A binder at this site on a DUF721 domain-containing protein from Cyanobacteriota faces a mixed chemical problem. The target's helices present aromatic and aliphatic side chains among many acidic groups and several arginines, so covering the nonpolar surface also means accommodating charges of both signs.

Target sequence: MNWFAQLTRLILDFYRENPVELRQLQGLKACRLSRRWGVLRIECRDRQVAETLLAAQDLLKEPISELRIAHQINILVNGVLISSLVVDPTKLTFS

The binder is a nanobody of 122 residues, starting as: EVQLVESGGGLVQAGGSLRLFCAASGFTISNYGIAWLRQAPGKRREWVAMIMRDDKTYYADSVKDRFTISRDNAKNTVSLQMNSLKPEDTAIYFCAAKDGRRRRRSFRFQHWGQGTQVTVSS

Predicted structure:
């Protein structure tokens, strides 16, 4: 299994026991993921898929933040940037 | 008291192996997804591996095929077997637990260990 297919599965499995949230992120399966310089690139099949992910952006950001995968998410369609999302690197220093 | 405690860290030569353990007390580890993350000097903490409640496993690209995460529910522990170690694996290794049950709406890691140092010399 290549890294990007594994990453897609990991993000979705973060919500495996939360079917309402999981369903909001299913559009991720219609995307190609890549990562470079701390930026997660999500190339969506079409604009409708991109809009569903944007509507669920807080859910998308959470596993990326918790696992420190990236500090920014770029959502694209046909190479055109639709949205750039900042990912809080997290407040992981619990006391 | 709820705790996660890492152990098994140490100094090892490149090409060697170590086994890390993450022990839970005050909660039942089988109800949680467990991740290992690491932080090298001067670098951000990065994800290494994760095991879900159903024992499905995921690995960062840099450690795939060299590291193996596994769970022992009877001992209330998760372990990370690290083989073919490289100097770039040098870091403090942390385990973290995420409640996988639907009763909670928090999707954050709720419990973190204090870390165990792994040093790989060339």
């Amino acid at each position: 299994m290549n890294w990007f297919a594994q990453l897609t599965r990991l993000i979705l499995d973060f919500y495996r026991e939360n079917p309402v949230e999981l369903r909001q992120l299913q559009g991720l399966k219609a995307c190609r993921l890549s990562r470079r310089w701390g930026v997660l690139r999500i190339e969506c099949r079409d604009r409708q898929v991109a809009e569903t992910l944007l509507a669920a952006q807080d859910l998308l950001k959470e596993p990326i933040s918790e696992l420190r995968i990236a500090h920014q998410i770029n959502i694209l369609v046909n190479g055109v940037l639709i949205s750039s999302l900042v990912v809080d690197p997290t407040k992981l220093t619990f006391s | 008291e709820v705790q996660l405690v890492e152990s098994g860290g140490g100094l090892v030569q490149a090409g060697g192996s170590l086994r890390l353990f993450c022990a839970a007390s005050g909660f039942t580890i089988s109800n949680y997804g467990i991740a290992w993350l690491r932080q090298a000097p001067g670098k951000r903490r990065e994800w290494v591996a994760m095991i879900m409640r159903d024992d499905k496993t995921y690995y960062a690209d840099s450690v795939k095929d060299r590291f193996t995460i596994s769970r022992d529910n009877a001992k209330n522990t998760v372990s990370l077997q690290m083989n073919s170690l490289k100097p770039e694996d040098t870091a403090i290794y942390f385990c973290a637990a995420k409640d996988g049950r639907r009763r909670r709406r928090s999707f954050r890691f709720q419990h973190w260990g204090q870390g165990t140092q792994v040093t790989v010399s060339s």

Every structure and every effect on binding here is computed, not measured. Numbering is sequential along each chain rather than following an antibody scheme. Each round changes the reference, the best design so far. Changed residues always belong to the binder, and the residues they contact belong to the target.

## Round 1

The binder takes leucine in place of Tyr58 in CDR2 and, in CDR3, asparagine in place of Arg102 and tyrosine in place of Phe107. Tyr58 lies against target Gln6, Arg9, Leu10 and Asp13, hydrogen bonding to the last. Arg102 grazes Glu17 and Asn18, while Phe107 contacts Phe14, Tyr15, Asn18 and Glu21.

With the starting design as the baseline, these changes sharply lower predicted affinity and are dropped. No reliable binding arrangement emerges, so contacts cannot identify the cause.

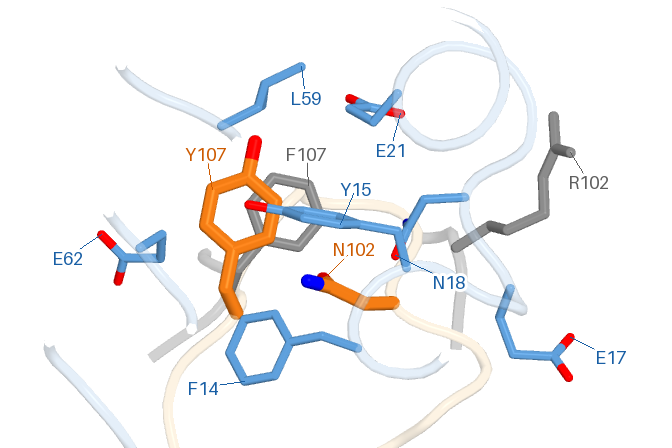
Tyrosine in place of Phe107 and asparagine in place of Arg102, old side chains gray and new orange, with target residues including Phe14, Tyr15 and Asn18 in blue. The close-ups each come from a single predicted structure, whose polar contacts are dashed; the description keeps to bonds found in a majority of the models.

## Round 2

This round puts serine in place of Arg53 and arginine in place of Lys56 in CDR2, with methionine in place of Lys98 in CDR3. Arg53 and Lys56 form salt bridges with target Glu17 and Asp13, respectively. Lys98 touches Phe14 and hydrogen bonds to its backbone.

Under these changes, computed affinity hardly moves, and the reference stays. Arg56 keeps the salt bridge and Met98 the Phe14 packing, which may explain why losing the Glu17 pairing is tolerated.

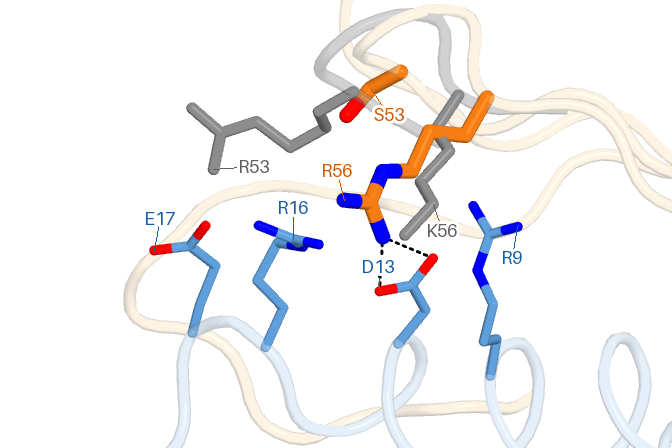
Arginine in place of Lys56 and serine in place of Arg53, with target Asp13, Arg16 and Glu17.

## Round 3

The changes are alanine in place of Thr57, tyrosine in place of Arg101 and isoleucine in place of Phe109. Thr57 brushes target Gln6, Arg101 has a backbone hydrogen bond with Glu17, and Phe109 in CDR3 covers Glu66 and Leu67.

With these changes, the binder is expected to bind less tightly, so they are discarded. Ile109 holds Glu66 but misses Leu67, and Tyr101 loses the Glu17 bond. The shorter reach of isoleucine may contribute.

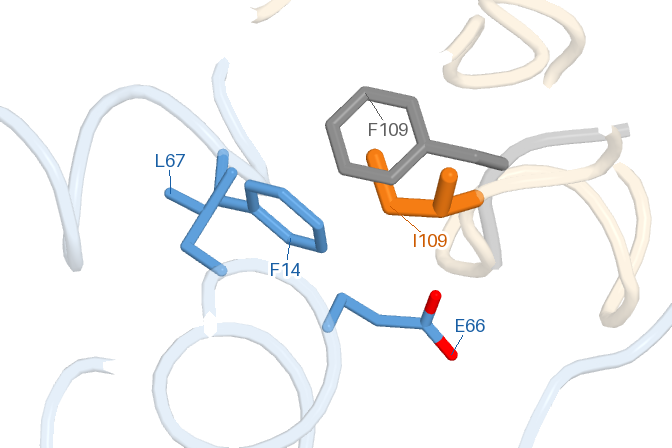
Isoleucine in place of Phe109, with target Phe14, Glu66 and Leu67.

## Round 4

The variant has valine in place of Ile34 in CDR1, lysine in place of Arg53 and glycine in place of Arg104 in CDR3. Of the old residues, only Arg53 steadily engages the target, at Glu17.

In this variant, predicted recognition of the target improves, and it becomes the reference. Lys53 touches Glu17 without a salt bridge, while Val34 and Gly104 make no lasting contact. Binder Gly100 gains a hydrogen bond to target Asn18, and binder Ser106 and Phe107 bond to target Glu62, which loses its salt bridge with binder Arg108. Glycine's flexibility may let CDR3 resettle, though no change is isolated.

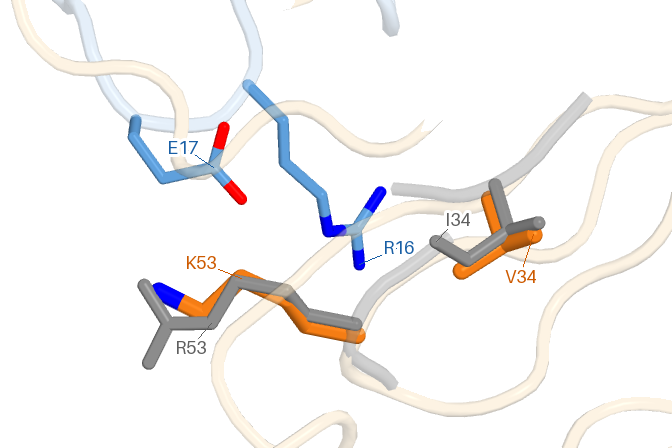
Lysine in place of Arg53 and valine in place of Ile34, with target Arg16 and Glu17.

## Round 5

Next come aspartate in place of Asn31, glutamate in place of Lys56 and leucine in place of Phe107. Asn31 in CDR1 has no steady partner, Lys56 pairs with target Asp13, and Phe107 rests against Tyr15, Asn18 and Glu21.

These changes weaken modelled binding and are not kept. Glu56 pairs with Arg9 instead, and Leu107 contacts Phe14, Tyr15 and Glu62. Putting a carboxylate near target Asp13 is a plausible cost.

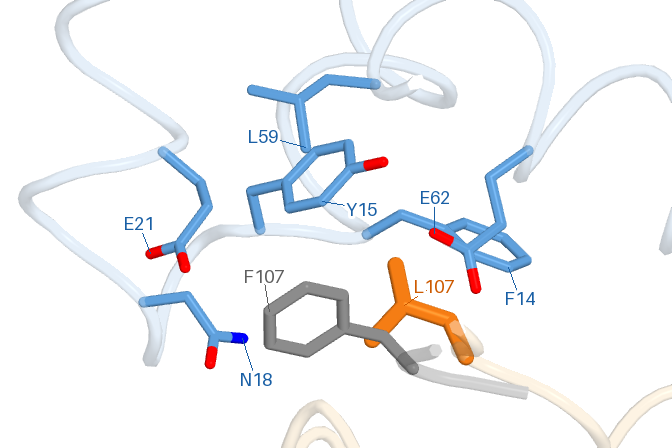
Leucine in place of Phe107, with target Phe14, Tyr15 and Glu62.

## Round 6

The binder takes asparagine in place of Asp54, phenylalanine in place of Tyr58 and glycine in place of Asp99. Asp54 pairs with target Arg16, Tyr58 hydrogen bonds to Asp13, and Asp99 skims Glu17.

Against the reference, the set greatly lowers predicted affinity and is dropped. The binder cannot be placed with confidence. Loss of the tyrosine hydroxyl is a suspect, but so is removal of the aspartates.

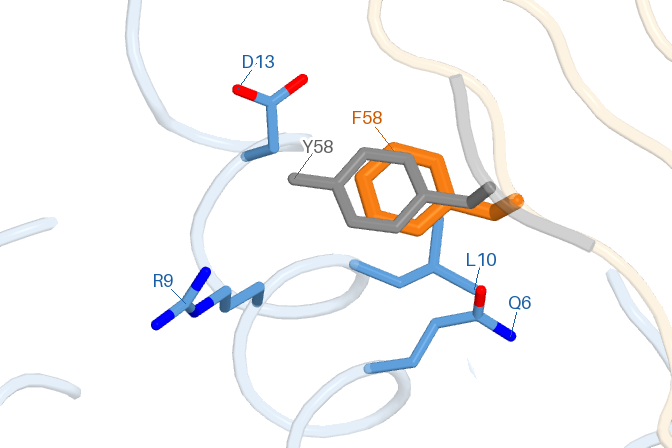
Phenylalanine in place of Tyr58, with target Gln6, Arg9, Leu10 and Asp13.

## Round 7

This round puts isoleucine in place of Gly33 in CDR1, methionine in place of Lys98 and leucine in place of Phe107. Gly33 has no steady contact, Lys98 engages target Phe14, and Phe107 lies against Tyr15, Asn18 and Glu21.

Under these changes, computed affinity moves upward, and the variant becomes the reference. Met98 and Leu107 both meet Phe14, Leu107 also touches Tyr15, and Ile33 finds no partner. Binder Met50 gains target Leu67, binder Arg102 gains target Tyr15, and binder Lys53 forms a salt bridge with target Glu17. A better nonpolar fit around Phe14 is plausible, but Met98 and Leu107 each appear earlier without a gain, so context seems to matter.

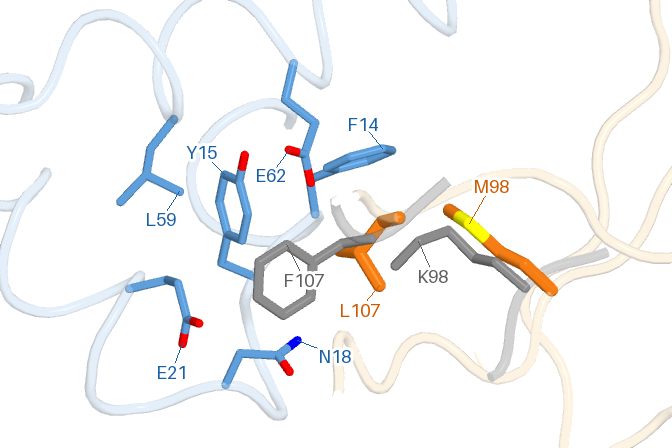
Leucine in place of Phe107 and methionine in place of Lys98, with target Phe14 and Tyr15.

## Round 8

The changes are serine in place of Asp54, arginine in place of Lys56 and phenylalanine in place of Leu107. Asp54 pairs with target Arg16 and Lys56 with Asp13. Leu107 touches Phe14 and Tyr15 and has a backbone hydrogen bond to Glu62.

The binder is expected to bind less tightly, and the reference stands. Arg56 keeps Asp13, but Ser54 loses Arg16, and both Phe107 and binder Ser106 lack their bonds to target Glu62. The larger ring may disturb this stretch of loop.

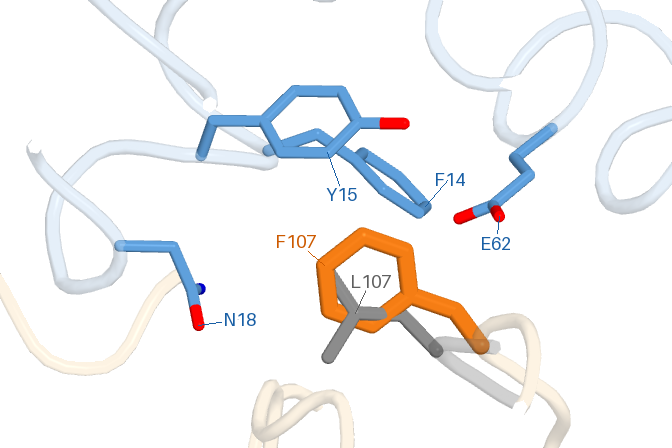
Phenylalanine in place of Leu107, with target Phe14, Tyr15 and Glu62.

## Round 9

The variant has methionine in place of Tyr58, arginine in place of Leu107 and tyrosine in place of Gln110. Tyr58 lies along the target helix from Gln6 to Asp13, Leu107 covers Phe14 and Tyr15, and Gln110 has no regular partner.

Predicted recognition is far poorer than in the reference, which stays. The binder shifts: Met58 meets Trp3, Gln6 and Leu7, Tyr110 meets Glu66, and Arg107 disengages. Removing packing in both CDR2 and CDR3 probably unseats it.

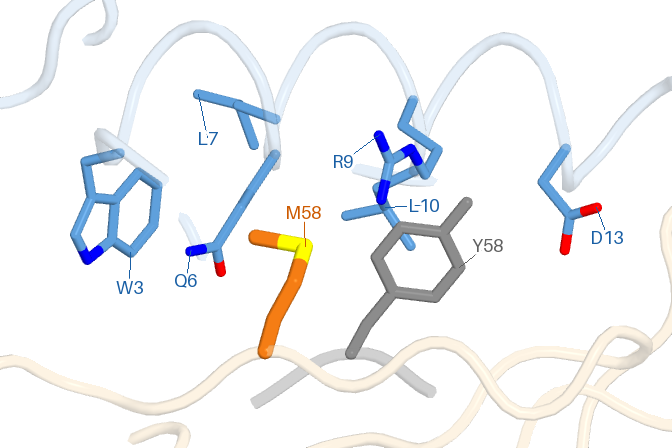
Methionine in place of Tyr58, with target Trp3, Gln6, Leu7 and Asp13.

## Round 10

CDR3 takes tyrosine in place of Arg102 and glycine in place of both Ser106 and Arg108. Arg102 now touches target Tyr15, bonds to Asn18 and forms salt bridges with Glu21 and Glu62. Ser106 hydrogen bonds to Glu62, and Arg108 rests on Glu66 and Thr90.

These changes greatly weaken modelled binding and are discarded. Tyr102 and Gly106 scarcely reach the target, Gly108 makes a backbone bond to Glu66, and binder Leu107 loses its contacts. Lost charge pairing and a looser loop are likely contributors.

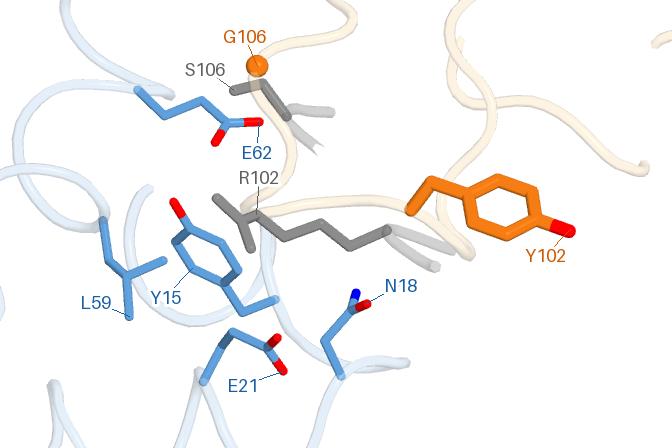
Tyrosine in place of Arg102 and glycine in place of Ser106, with target Tyr15, Glu21 and Glu62.

## Round 11

Next come leucine in place of Thr57, phenylalanine in place of Tyr59 and lysine in place of Arg108. Thr57 grazes target Gln6, Tyr59 makes backbone hydrogen bonds with Trp3 and Gln6, and Arg108 touches Glu66 and Thr90.

The set keeps predicted affinity near baseline, and the reference is retained. Leu57 and Phe59 repeat the old contacts, and Lys108 keeps Glu66. Backbone bonding presumably has no need of the hydroxyl at position 59.

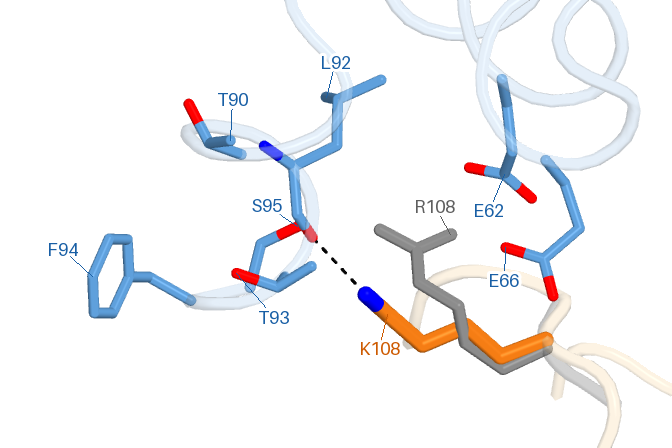
Lysine in place of Arg108, with target Glu62, Glu66 and Thr90.

## Round 12

CDR2 takes arginine in place of Met50, glutamate in place of Tyr58 and leucine in place of Tyr59. Met50 contacts target Leu10 and Leu67, Tyr58 covers Leu10 and bonds to Asp13, and Tyr59 bonds to Trp3 and Gln6.

Under these changes, computed affinity moves steeply downward, and they are dropped. No dependable complex is obtained. Charges beside the target's leucines, including an acid near Asp13, are probably costly.

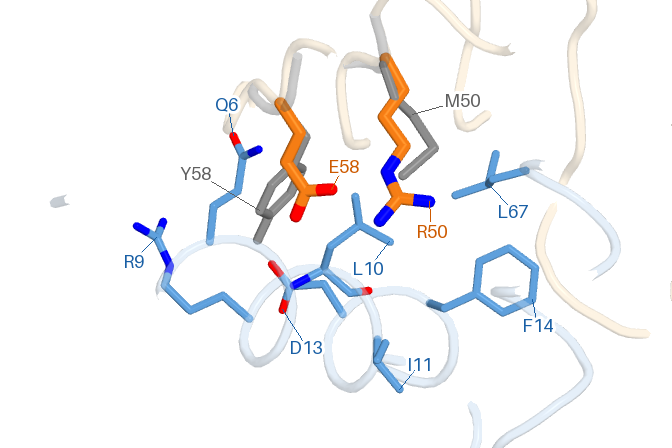
Glutamate in place of Tyr58 and arginine in place of Met50, overlaid on the earlier design's pose, with target Leu10, Asp13 and Leu67.

## Round 13

The changes are glycine in place of Lys53, phenylalanine in place of Asp99 and lysine in place of Arg102. Lys53 pairs with target Glu17, which Asp99 brushes, and Arg102 bridges Glu21 and Glu62.

The binder is expected to bind much less tightly, so the reference stays. Gly53 loses Glu17, and neither Phe99 nor Lys102 holds a contact. Charge alone may not replace arginine's broad guanidinium group, although the other changes could share the blame.

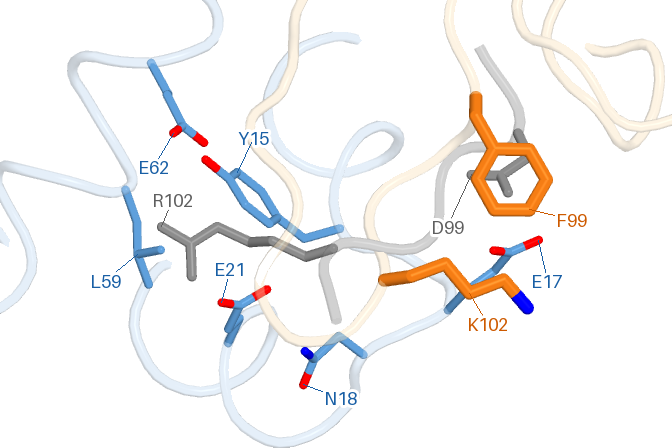
Lysine in place of Arg102 and phenylalanine in place of Asp99, with target Glu17, Glu21 and Glu62.

## Round 14

The variant has serine in place of Asp54, asparagine in place of Arg101 and lysine in place of Ser106. The old residues engage target Arg16, Glu17 and Glu62, respectively.

Predicted recognition is about equal to that of the reference, which is kept. Ser54 loses the salt bridge, Asn101 makes only glancing contact, and Lys106 touches Glu62 without the hydrogen bond. These polar interactions appear dispensable.

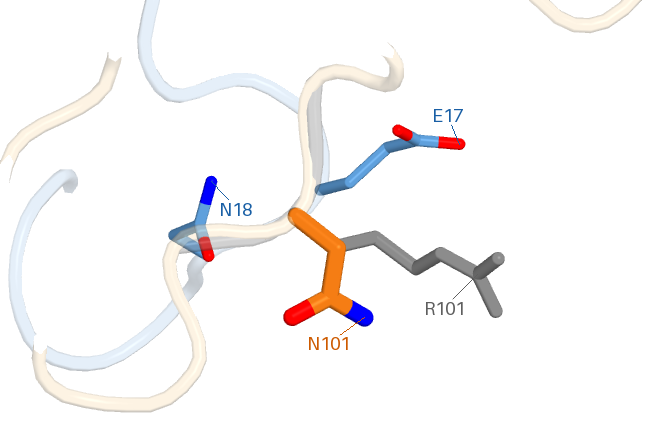
Asparagine in place of Arg101, with target Glu17 and Asn18.

## Round 15

This round puts threonine in place of Asp54, leucine in place of Asp99 and phenylalanine in place of Leu107. Asp54 pairs with target Arg16, Asp99 skims Glu17, and Leu107 covers Phe14 and Tyr15.

These changes weaken modelled binding and are set aside. Thr54 and Leu99 make little or no contact, while Phe107 keeps Phe14 but leaves Tyr15 for Glu62, Pro63, Glu66 and Leu67. Binder Arg101 gains salt bridges to target Glu21 and Glu62, and binder Lys56 loses target Asp13. CDR3 seems to rearrange into a poorer fit.

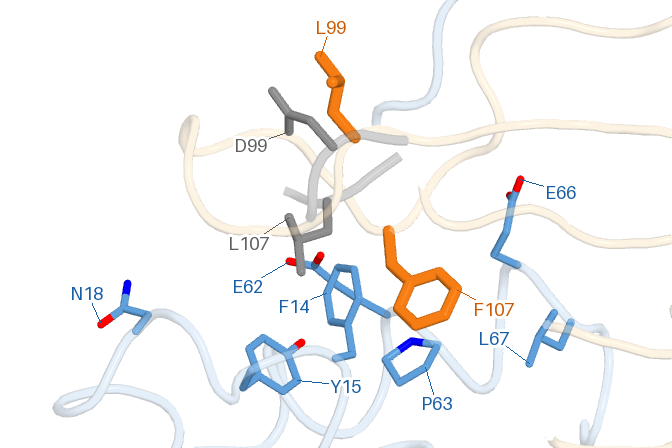
Phenylalanine in place of Leu107 and leucine in place of Asp99, with target Phe14, Pro63 and Leu67.

## Round 16

CDR3 takes glutamine in place of Gly100, isoleucine in place of Leu107 and leucine in place of Phe109. Gly100 bonds to target Asn18, Leu107 contacts Phe14 and Tyr15, and Phe109 covers Glu66 and Leu67.

Against the reference, the set sharply lowers predicted affinity and is dropped. The binder shifts, Gln100 bonds to the Phe14 backbone, Ile107 misses Tyr15 and Leu109 misses Leu67. Shape appears to matter even where nonpolar character is preserved.

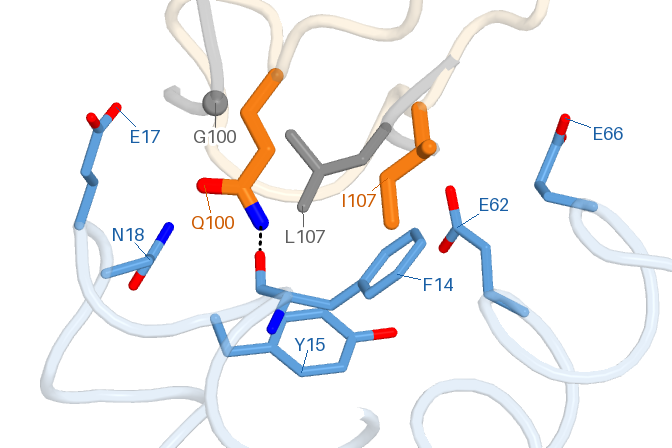
Isoleucine in place of Leu107 and glutamine in place of Gly100, with target Phe14, Tyr15 and Asn18.

## Round 17

The changes are threonine in place of Asp54, arginine in place of Lys56 and glutamate in place of Arg102. Asp54 pairs with target Arg16, Lys56 with Asp13, and Arg102 with Glu21 and Glu62.

Under these changes, computed affinity moves downward, and the reference stands. Thr54 touches Arg16 and Arg56 keeps its salt bridge, but Glu102 disengages, probably repelled by the target's glutamates.

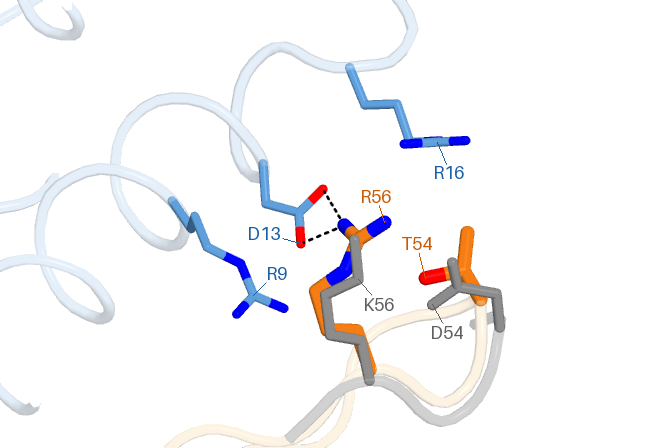
Arginine in place of Lys56 and threonine in place of Asp54, with target Arg9, Asp13 and Arg16.

## The resulting design

The best design comes from round 7 and is predicted to bind far better than the start. It carries Ile33, Val34, Lys53, Met98, Gly104 and Leu107.

Final sequence: EVQLVESGGGLVQAGGSLRLFCAASGFTISNYIVAWLRQAPGKRREWVAMIMKDDKTYYADSVKDRFTISRDNAKNTVSLQMNSLKPEDTAIYFCAAMDGRRRGRSLRFQHWGQGTQVTVSS

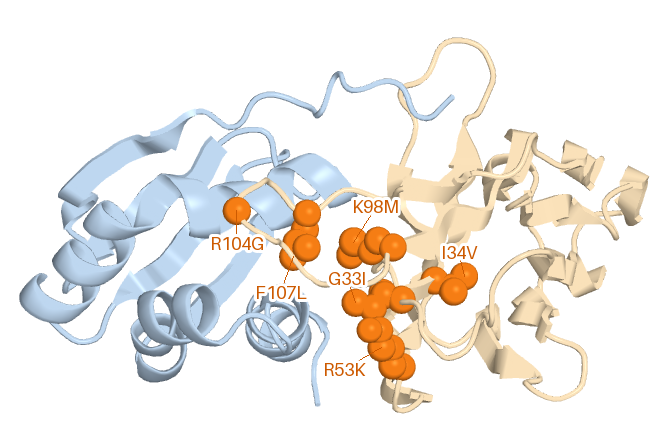
The whole final complex, target pale blue and binder pale orange, with side chains that differ from the start as orange spheres.

Because changes come in groups, preferences at single positions are inferences. In the binder's CDR2, the predictions favor Tyr58, with a ring to lie along the target helix and a hydroxyl for target Asp13, supported by lysine or arginine at 56. Binder Met50 and framework Trp47 give nonpolar cover to target Leu10 and Leu67.

In CDR3, they favor Met98 and Leu107 around target Phe14, Phe109 reaching target Leu67, and Arg102 between target Glu21 and Glu62. Glycines at binder positions 100 and 104 may help the loop fit, while positions 54, 57, 59, 101, 106 and 108 tolerate some substitutions.

The predictions disfavor designs that replace binder Tyr58 or Arg102, put acids at 56, 58 or 102, put charges at 50 or 107, or shrink Phe109. Binder Asp99 also seems worth keeping: every variant without it has lower predicted affinity, though its slight contact does not explain why.